The target is the addiction module toxin RelE from a Planctomycetota bacterium.

Target sequence: MRFIEAAPFSRKRPSLMTDDELQALLRHLAEHPQSGDAIPGTGGFRKIRWANSQRKKGKRSGSRTIYLFVSLVDTIHLLTIYDHEDKDDLTSAEKRELATIAKDLKALAKQKGKTP

Starting minibinder: EEVSLFALELLAAILLLLMEFVEELKEDDGSSEEAERFARRMARKYRRMYRERMREYMRRQREEEEQ

Folding the sequences together gives this model.
């Protein structure tokens, strides 16, 4: 299993989870890549809740990671991460953008499988 | 109101990923010219999408301030 961090994930993750919590998330996704909740209308993106010990001590809070599993190349794209308090549910427009992205990431994976 | 900062951030992220991938292909002597052309075409697509969404976002912001 390969993990690719998009810039928003890499930028935001340290403020939302520790390195140990990240490693636990990656191990979980490596074993259960489809465990996140499918986001309808996004072409396969999933949302998974995970620890958020960096935000507030003593509060039940969780980060939300949006990711895509591309089984053809055994790859998970960690697209972005956010705290539940910082973002409402995805709008229809946001879901359509994710659907375009999912299609293009799958197409890119198919191109990587070709060699001259 | 359908364009959001969230969507803009995602488009920029994919554009950056594509640009990094193109650079990796240029440095790899065994890389496919076809793969590089495909990635460059897709990067141009995302640059156009980002610009169009940004213009829509900025236009709506100005209209809301004038209301």
């Amino acid at each position: 299993m390969r993990f690719i961090e998009a810039a928003p994930f890499s930028r935001k993750r340290p403020s939302l989870m520790t390195d140990d919590e990240l490693q636990a998330l990656l191990r979980h996704l490596a074993e259960h890549p489809q465990s996140g909740d499918a986001i309808p209308g996004t072409g396969g993106f999933r949302k998974i809740r995970w620890a958020n010990s960096q935000r507030k001590k003593g509060k039940r809070s969780g980060s939300r990671t949006i990711y895509l599993f591309v089984s053809l190349v055994d790859t998970i794209h960690l697209l972005t991460i956010y705290d539940h308090e910082d973002k409402d549910d995805l709008t229809s427009a946001e879901k359509r953008e994710l659907a375009t992205i999912a299609k293009d990431l799958k197409a890119l994976a198919k191109q990587k499988g070709k060699t001259p | 109101e359908e364009v959001s900062l969230f969507a803009l951030e995602l488009l920029a992220a994919i554009l950056l990923l594509l640009m990094e991938f193109v650079e990796e292909l240029k440095e790899d002597d065994g890389s496919s010219e076809e793969a590089e052309r495909f990635a460059r075409r897709m990067a141009r697509k995302y640059r156009r999408m980002y610009r169009e969404r940004m213009r829509e976002y900025m236009r709506r912001q100005r209209e809301e301030e004038e209301q």

All structures and binding effects here are computed rather than measured, and may be mistaken.

Consider the binder with glutamate 9 changed to alanine, phenylalanine 38 to tyrosine and tyrosine 46 to phenylalanine. Relative to the baseline, initially the starting design, predicted affinity is sharply lowered. In the baseline, Glu9 on the first helix lies against target Pro8 and forms salt bridges with Arg11 and Lys12. On the second helix, Phe38 covers target Ala107, Leu108 and Gln111, while Tyr46 touches Ile101 and hydrogen-bonds to Asp104. The variant removes a charge and a hydrogen-bonding hydroxyl, but it has no reliable placement, and the mutations' effects cannot be separated.

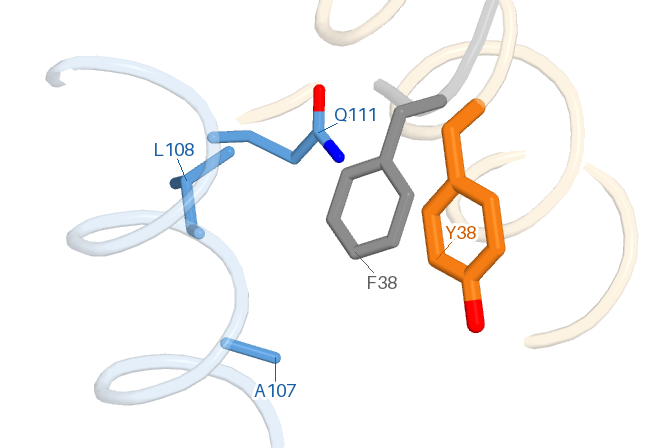
Phenylalanine 38 to tyrosine, overlaid on the baseline pose near Ala107, Leu108 and Gln111, with the old side chain gray, the new one orange and target residues blue. In every panel, a dashed line is a polar contact in that particular model; only those that persist from model to model count as bonds in the text.

For alanine 13 to tyrosine, the predicted outcome is a large loss of affinity. Ala13, on the first helix, rests on target Pro8. Tyrosine instead reaches Ile4, Ala6 and His77, hydrogen-bonding to the histidine. Other contacts form further along the helix, but binder Ser4 loses its hydrogen bond to target Glu94, and binder Phe6 leaves Lys87 and Leu90. The bulky ring probably shifts the helix out of its seat.

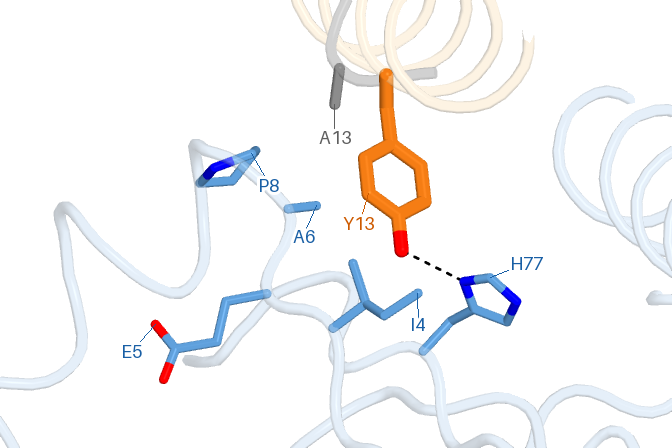
Alanine 13 to tyrosine, with target Ile4, Ala6, Pro8 and His77.

Predicted binding after phenylalanine 6 to serine is far worse than the baseline's. Phe6, early in the first helix, nestles among target Thr80, Lys87, Leu90 and Glu94, whose nonpolar portions suit an aromatic ring. Serine is too small and polar to fill that space, which may explain why no convincing complex emerges.

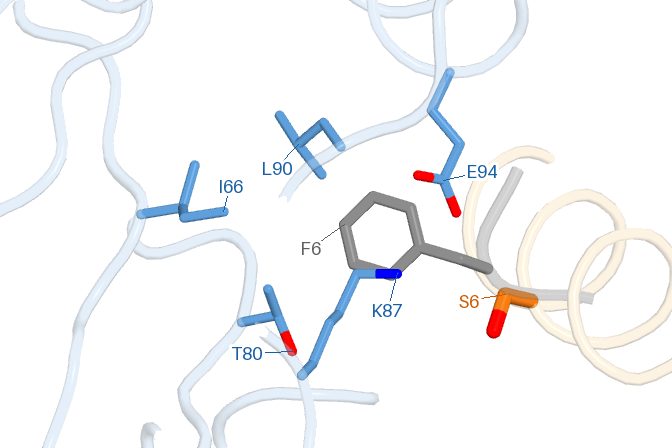
Phenylalanine 6 to serine, with target Thr80, Lys87, Leu90 and Glu94.

With glutamate 9 to valine, predicted affinity falls steeply and the binder's position becomes uncertain. Valine cannot pair with the positive charges of target Arg11 and Lys12, and it favors helices less than glutamate does. The lost salt bridges are the likeliest cause.

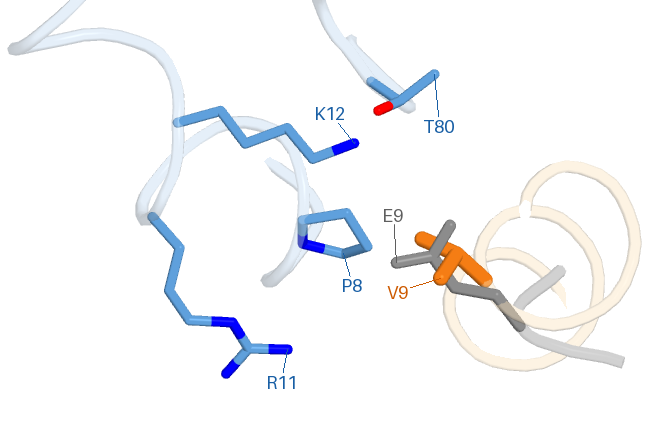
Glutamate 9 to valine, with target Pro8, Arg11 and Lys12.

For isoleucine 14 to glutamate, the prediction is a large loss of affinity. Ile14, midway along the first helix, makes a hydrophobic contact with target Ile101. The variant has no dependable pose, plausibly because it puts a negative charge on a greasy surface near the target's own acidic Asp104.

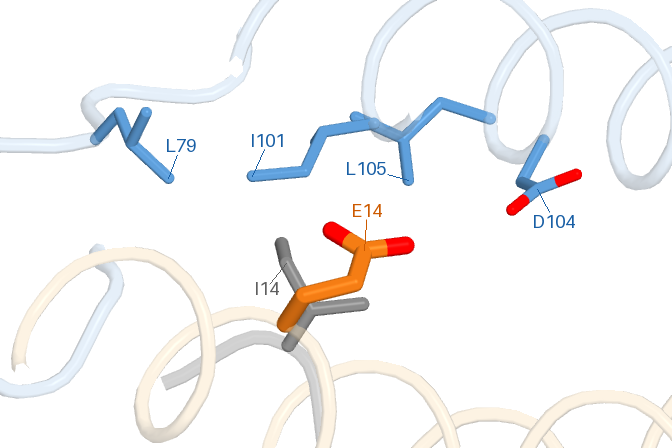
Isoleucine 14 to glutamate, with target Leu79, Ile101, Asp104 and Leu105.

Binding after glutamate 9 to arginine, leucine 10 to phenylalanine and glutamate 34 to glutamine is predicted to be much worse than the baseline's. Binder Leu10 normally sits against target Leu79, Thr80 and Leu98, while Glu34 on the second helix only grazes Gln111. Arg9 would face like charges and Phe10 might crowd its site, but without a trustworthy pose neither explanation can be singled out.

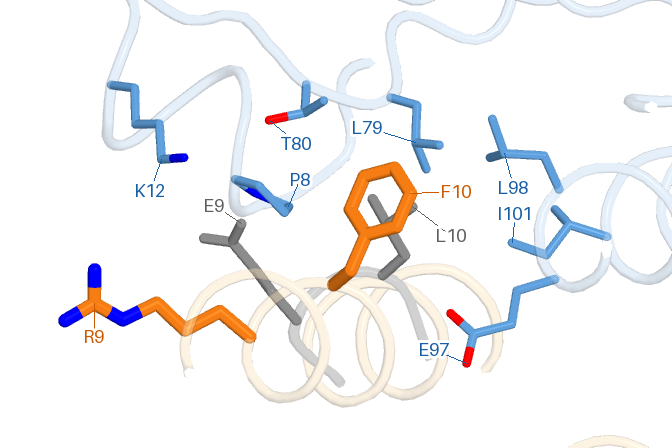
Leucine 10 to phenylalanine and glutamate 9 to arginine, with target Pro8, Lys12, Leu79, Thr80 and Leu98.

Take phenylalanine 6 to leucine, glutamate 9 to leucine and glutamate 34 to methionine. Predicted affinity is greatly lowered, and the complex is poorly defined. The binder gives up both the ring beside target Leu90 and the acid facing Arg11 and Lys12. Since losing Glu9 could be enough, this variant does not tell us whether leucine can serve at position 6.

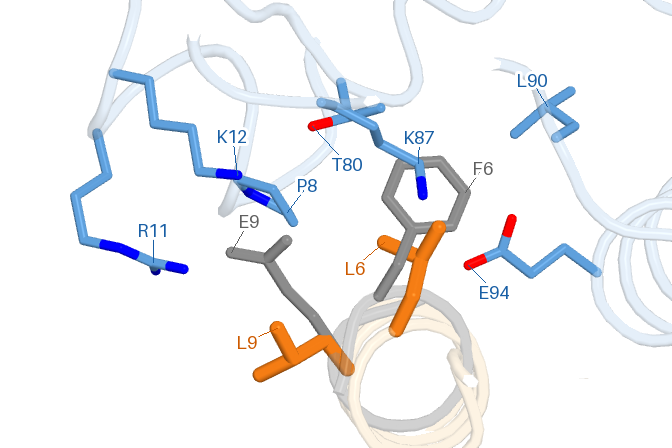
Glutamate 9 to leucine and phenylalanine 6 to leucine, overlaid on the baseline pose near target Arg11, Lys12, Leu90 and Glu94.

For arginine 60 to glutamine, the predicted outcome is a gain of affinity, and this variant becomes the baseline. Neither side chain, late in the second helix, makes a lasting contact with the target. Binder Glu1 does acquire a salt bridge to target Arg96, but the contacts do not explain how the distant mutation helps.

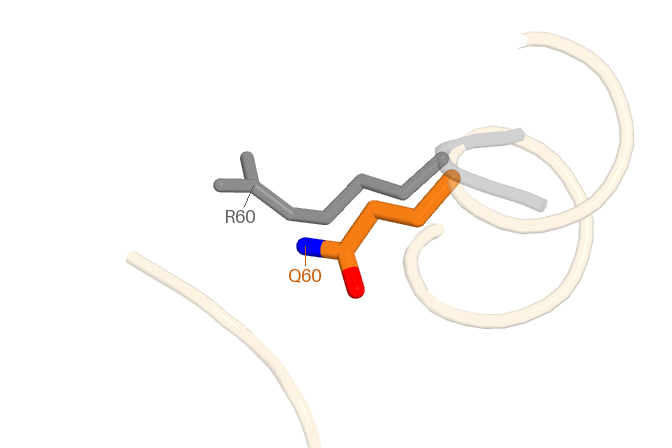
Arginine 60 to glutamine, with no target residue near enough to draw.

Predicted binding after alanine 13 to tyrosine, now alongside Gln60, is far worse than the baseline's. Tyrosine again trades target Pro8 for Ile4, Ala6 and a hydrogen bond to His77. Binder Phe6, Leu10 and Ile14 pick up hydrophobic contacts, but Glu1 separates from target Arg96 and Ser4 from Glu94. The added packing apparently does not pay for disturbing the binder's N-terminal end.

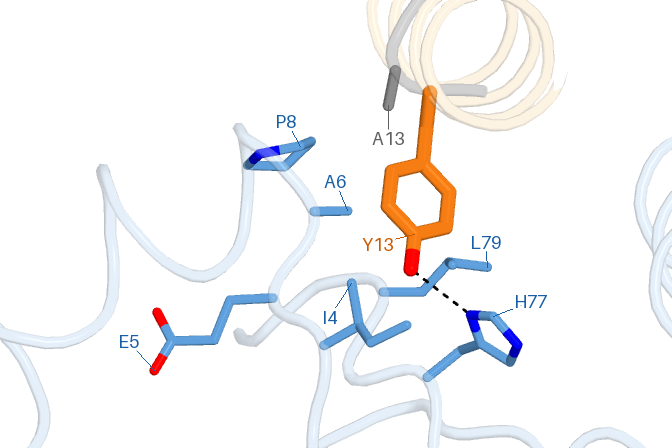
Alanine 13 to tyrosine in the Gln60 design, with target Ile4, Ala6, Pro8 and His77.

Consider alanine 13 to tyrosine together with phenylalanine 21 to glutamine and alanine 35 to leucine. Affinity is predicted to drop well below the baseline's. Tyr13 still hydrogen-bonds to target His77, while binder Phe6 comes away from Lys87 and Leu90. Phe21 on the first helix had covered target Leu108 and Lys112, a contact that glutamine does not keep. Leu35 on the second helix reaches target Gln111 and Lys112, where alanine only brushed Gln111. Tyr13 is costly by itself, so the other mutations' contributions remain unclear.

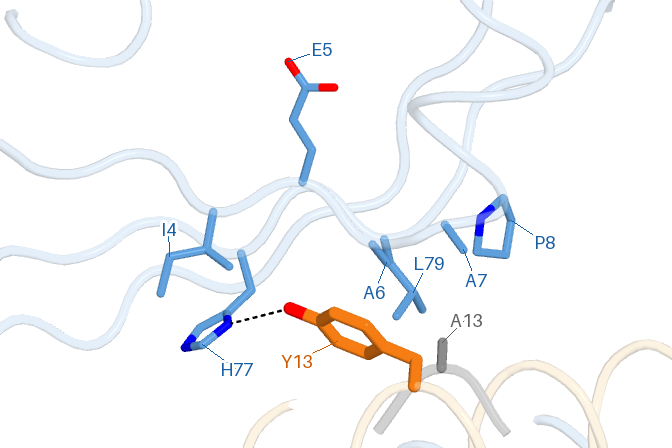
Alanine 13 to tyrosine, with target Ile4, Glu5, Ala6 and His77.

For isoleucine 14 to leucine, leucine 17 to lysine and phenylalanine 38 to tyrosine, the predicted outcome is a heavy loss of affinity. The mutations reshape the contact with target Ile101, put a charge where binder Leu17 skims Ile4, His77 and Leu108, and add a hydroxyl near Ala107. Extra polarity on this largely hydrophobic face may be responsible, but no clear pose is available to check.

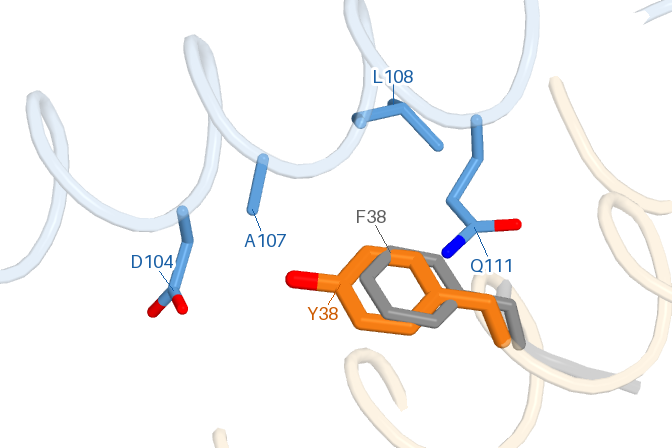
Phenylalanine 38 to tyrosine, with target Asp104, Ala107, Leu108 and Gln111.

Predicted binding after serine 32 to asparagine is on par with the baseline's, and the mutation is not kept. Ser32, in the loop between the binder's helices, has no stable target contact, and asparagine only grazes target Thr115. Exchanging small polar residues at this edge seems to matter little.

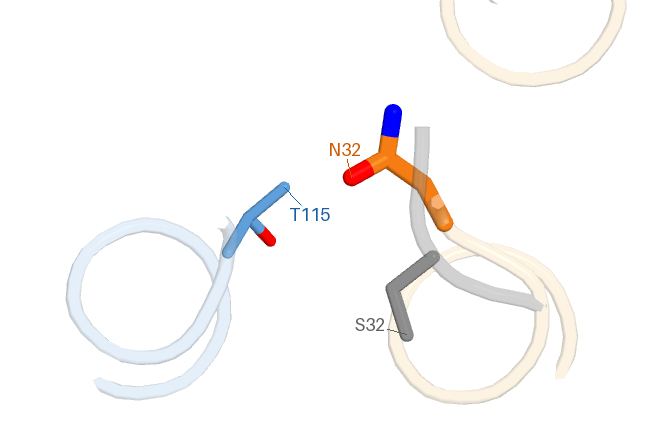
Serine 32 to asparagine, with target Thr115.

With glutamate 1 to asparagine, glutamate 9 to asparagine and leucine 11 to alanine, predicted affinity is sharply lowered and the binder finds no settled position. The acids that paired with target Arg96, Arg11 and Lys12 become neutral, and a light touch between binder Leu11 and target Glu97 is put at risk. The result fits a need for charge at position 9, without isolating it.

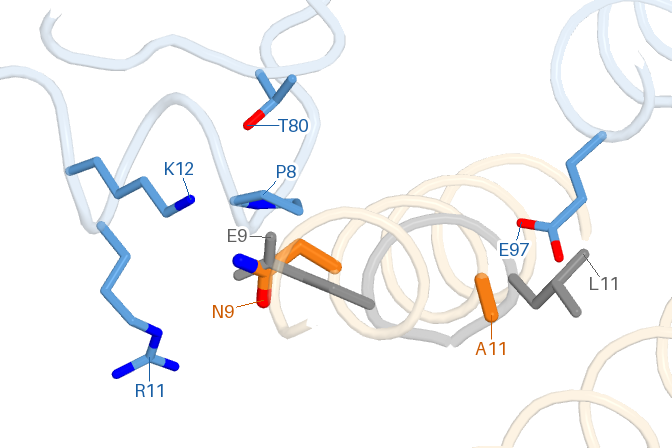
Glutamate 9 to asparagine and leucine 11 to alanine, with target Arg11, Lys12 and Glu97.

For leucine 25 to glutamine, essentially no change in affinity is predicted, and the baseline stays. Neither residue, late in the first helix, engages the target consistently, which probably explains the tolerance. Binder Ser4 stops packing against target Glu94 at no evident cost.

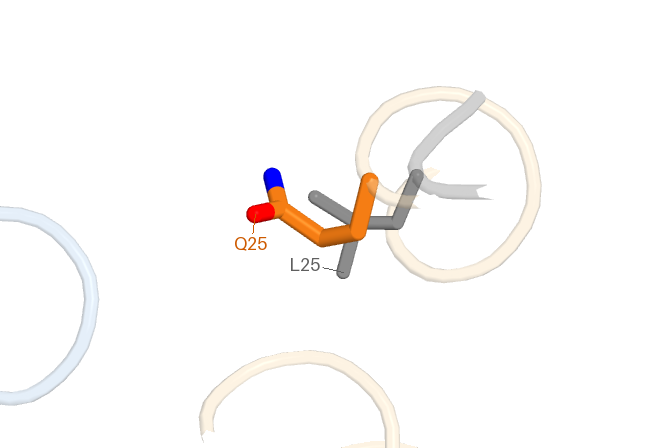
Leucine 25 to glutamine, with no target residue within drawing range.

Binding after glutamate 9 to isoleucine, leucine 17 to asparagine and arginine 53 to glutamine is predicted to be far worse than the baseline's. Besides removing the acid at position 9 and making position 17 polar, the variant gives up the salt bridge from Arg53 on the second helix to target Glu97. No credible pose results, as with the earlier Glu9 replacements, so the value of Arg53 is unresolved.

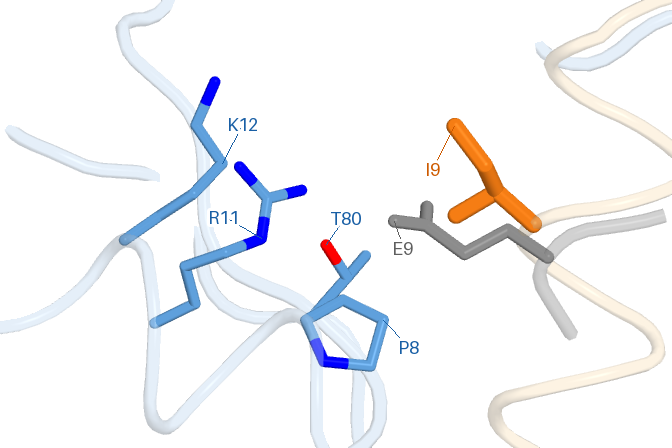
Glutamate 9 to isoleucine, with target Pro8, Arg11 and Lys12.

Consider leucine 10 to alanine, leucine 11 to isoleucine and methionine 42 to leucine. Predicted affinity is raised, and all three mutations enter the baseline. Ala10 keeps target Leu79 but releases Thr80 and Leu98, while binder Phe6 moves off Thr80 and onto Ile66 and Leu98. Ile11 lightly touches target Ile101 as well as Glu97. On the second helix, Leu42 retains methionine's contact with target Asp104 and adds Leu108. The smaller residue at position 10 may let Phe6 settle deeper, though the gain can only be assigned to the combination.

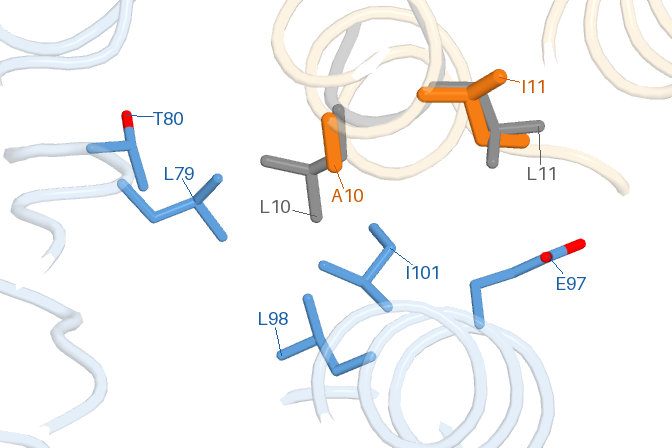
Leucine 10 to alanine and leucine 11 to isoleucine, with target Leu79, Thr80, Glu97, Leu98 and Ile101.

For glutamate 1 to alanine, predicted affinity is about unchanged, and Glu1 stays. The glutamate lies against target Ala93, hydrogen-bonds to its backbone and forms a salt bridge with Arg96. Alanine keeps none of this, suggesting that these interactions at a probably mobile chain end are worth little.

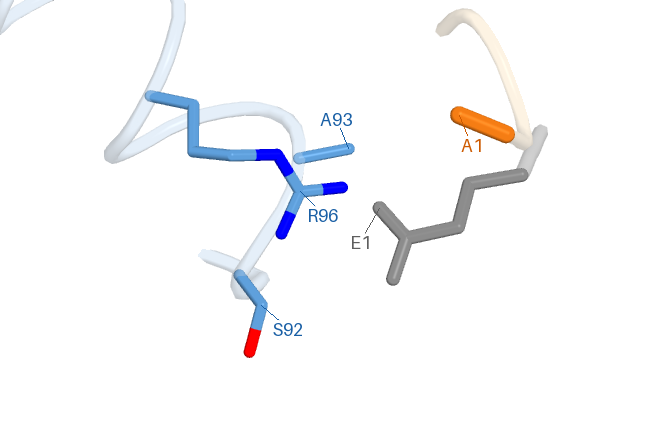
Glutamate 1 to alanine, with target Ser92, Ala93 and Arg96.

The best design overall carries leucine 10 to alanine, leucine 11 to isoleucine, methionine 42 to leucine and arginine 60 to glutamine. It has a confidently modelled interface and is predicted to bind far better than the start.

Final sequence: EEVSLFALEAIAAILLLLMEFVEELKEDDGSSEEAERFARRLARKYRRMYRERMREYMRQQREEEEQ

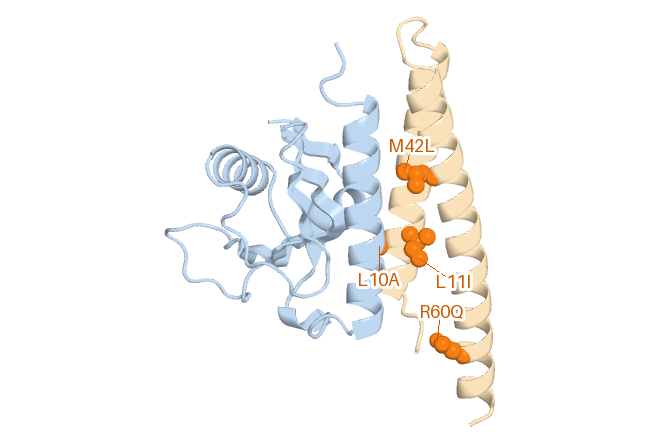
The final complex, with the target pale blue, the binder pale orange and side chains that differ from the start as orange spheres.

Against this target, the predictions favor a closely fitted first helix. It needs a large hydrophobic residue at position 6, here phenylalanine against target Ile66, Leu90 and Leu98, and glutamate at 9 facing Arg11 and Lys12. Position 13 suits a small side chain over target Pro8, and position 14 a hydrophobic one against Ile101. Alanine at 10 is favored in combination with Ile11 and Leu42.

The best model also covers target Leu108 with binder Phe21, Phe38 and Leu42, engages Asp104 with Lys45 and Tyr46, and pairs Glu97 with Arg53, although none of these positions is tested alone. Gln60 is favored for reasons that remain unclear, and positions 1, 25 and 32 tolerate the substitutions tried. The predictions argue against removing the acid at 9, shrinking position 6 to a polar residue, putting an acid at 14, or enlarging position 13 to tyrosine, even though that adds a hydrogen bond to the target.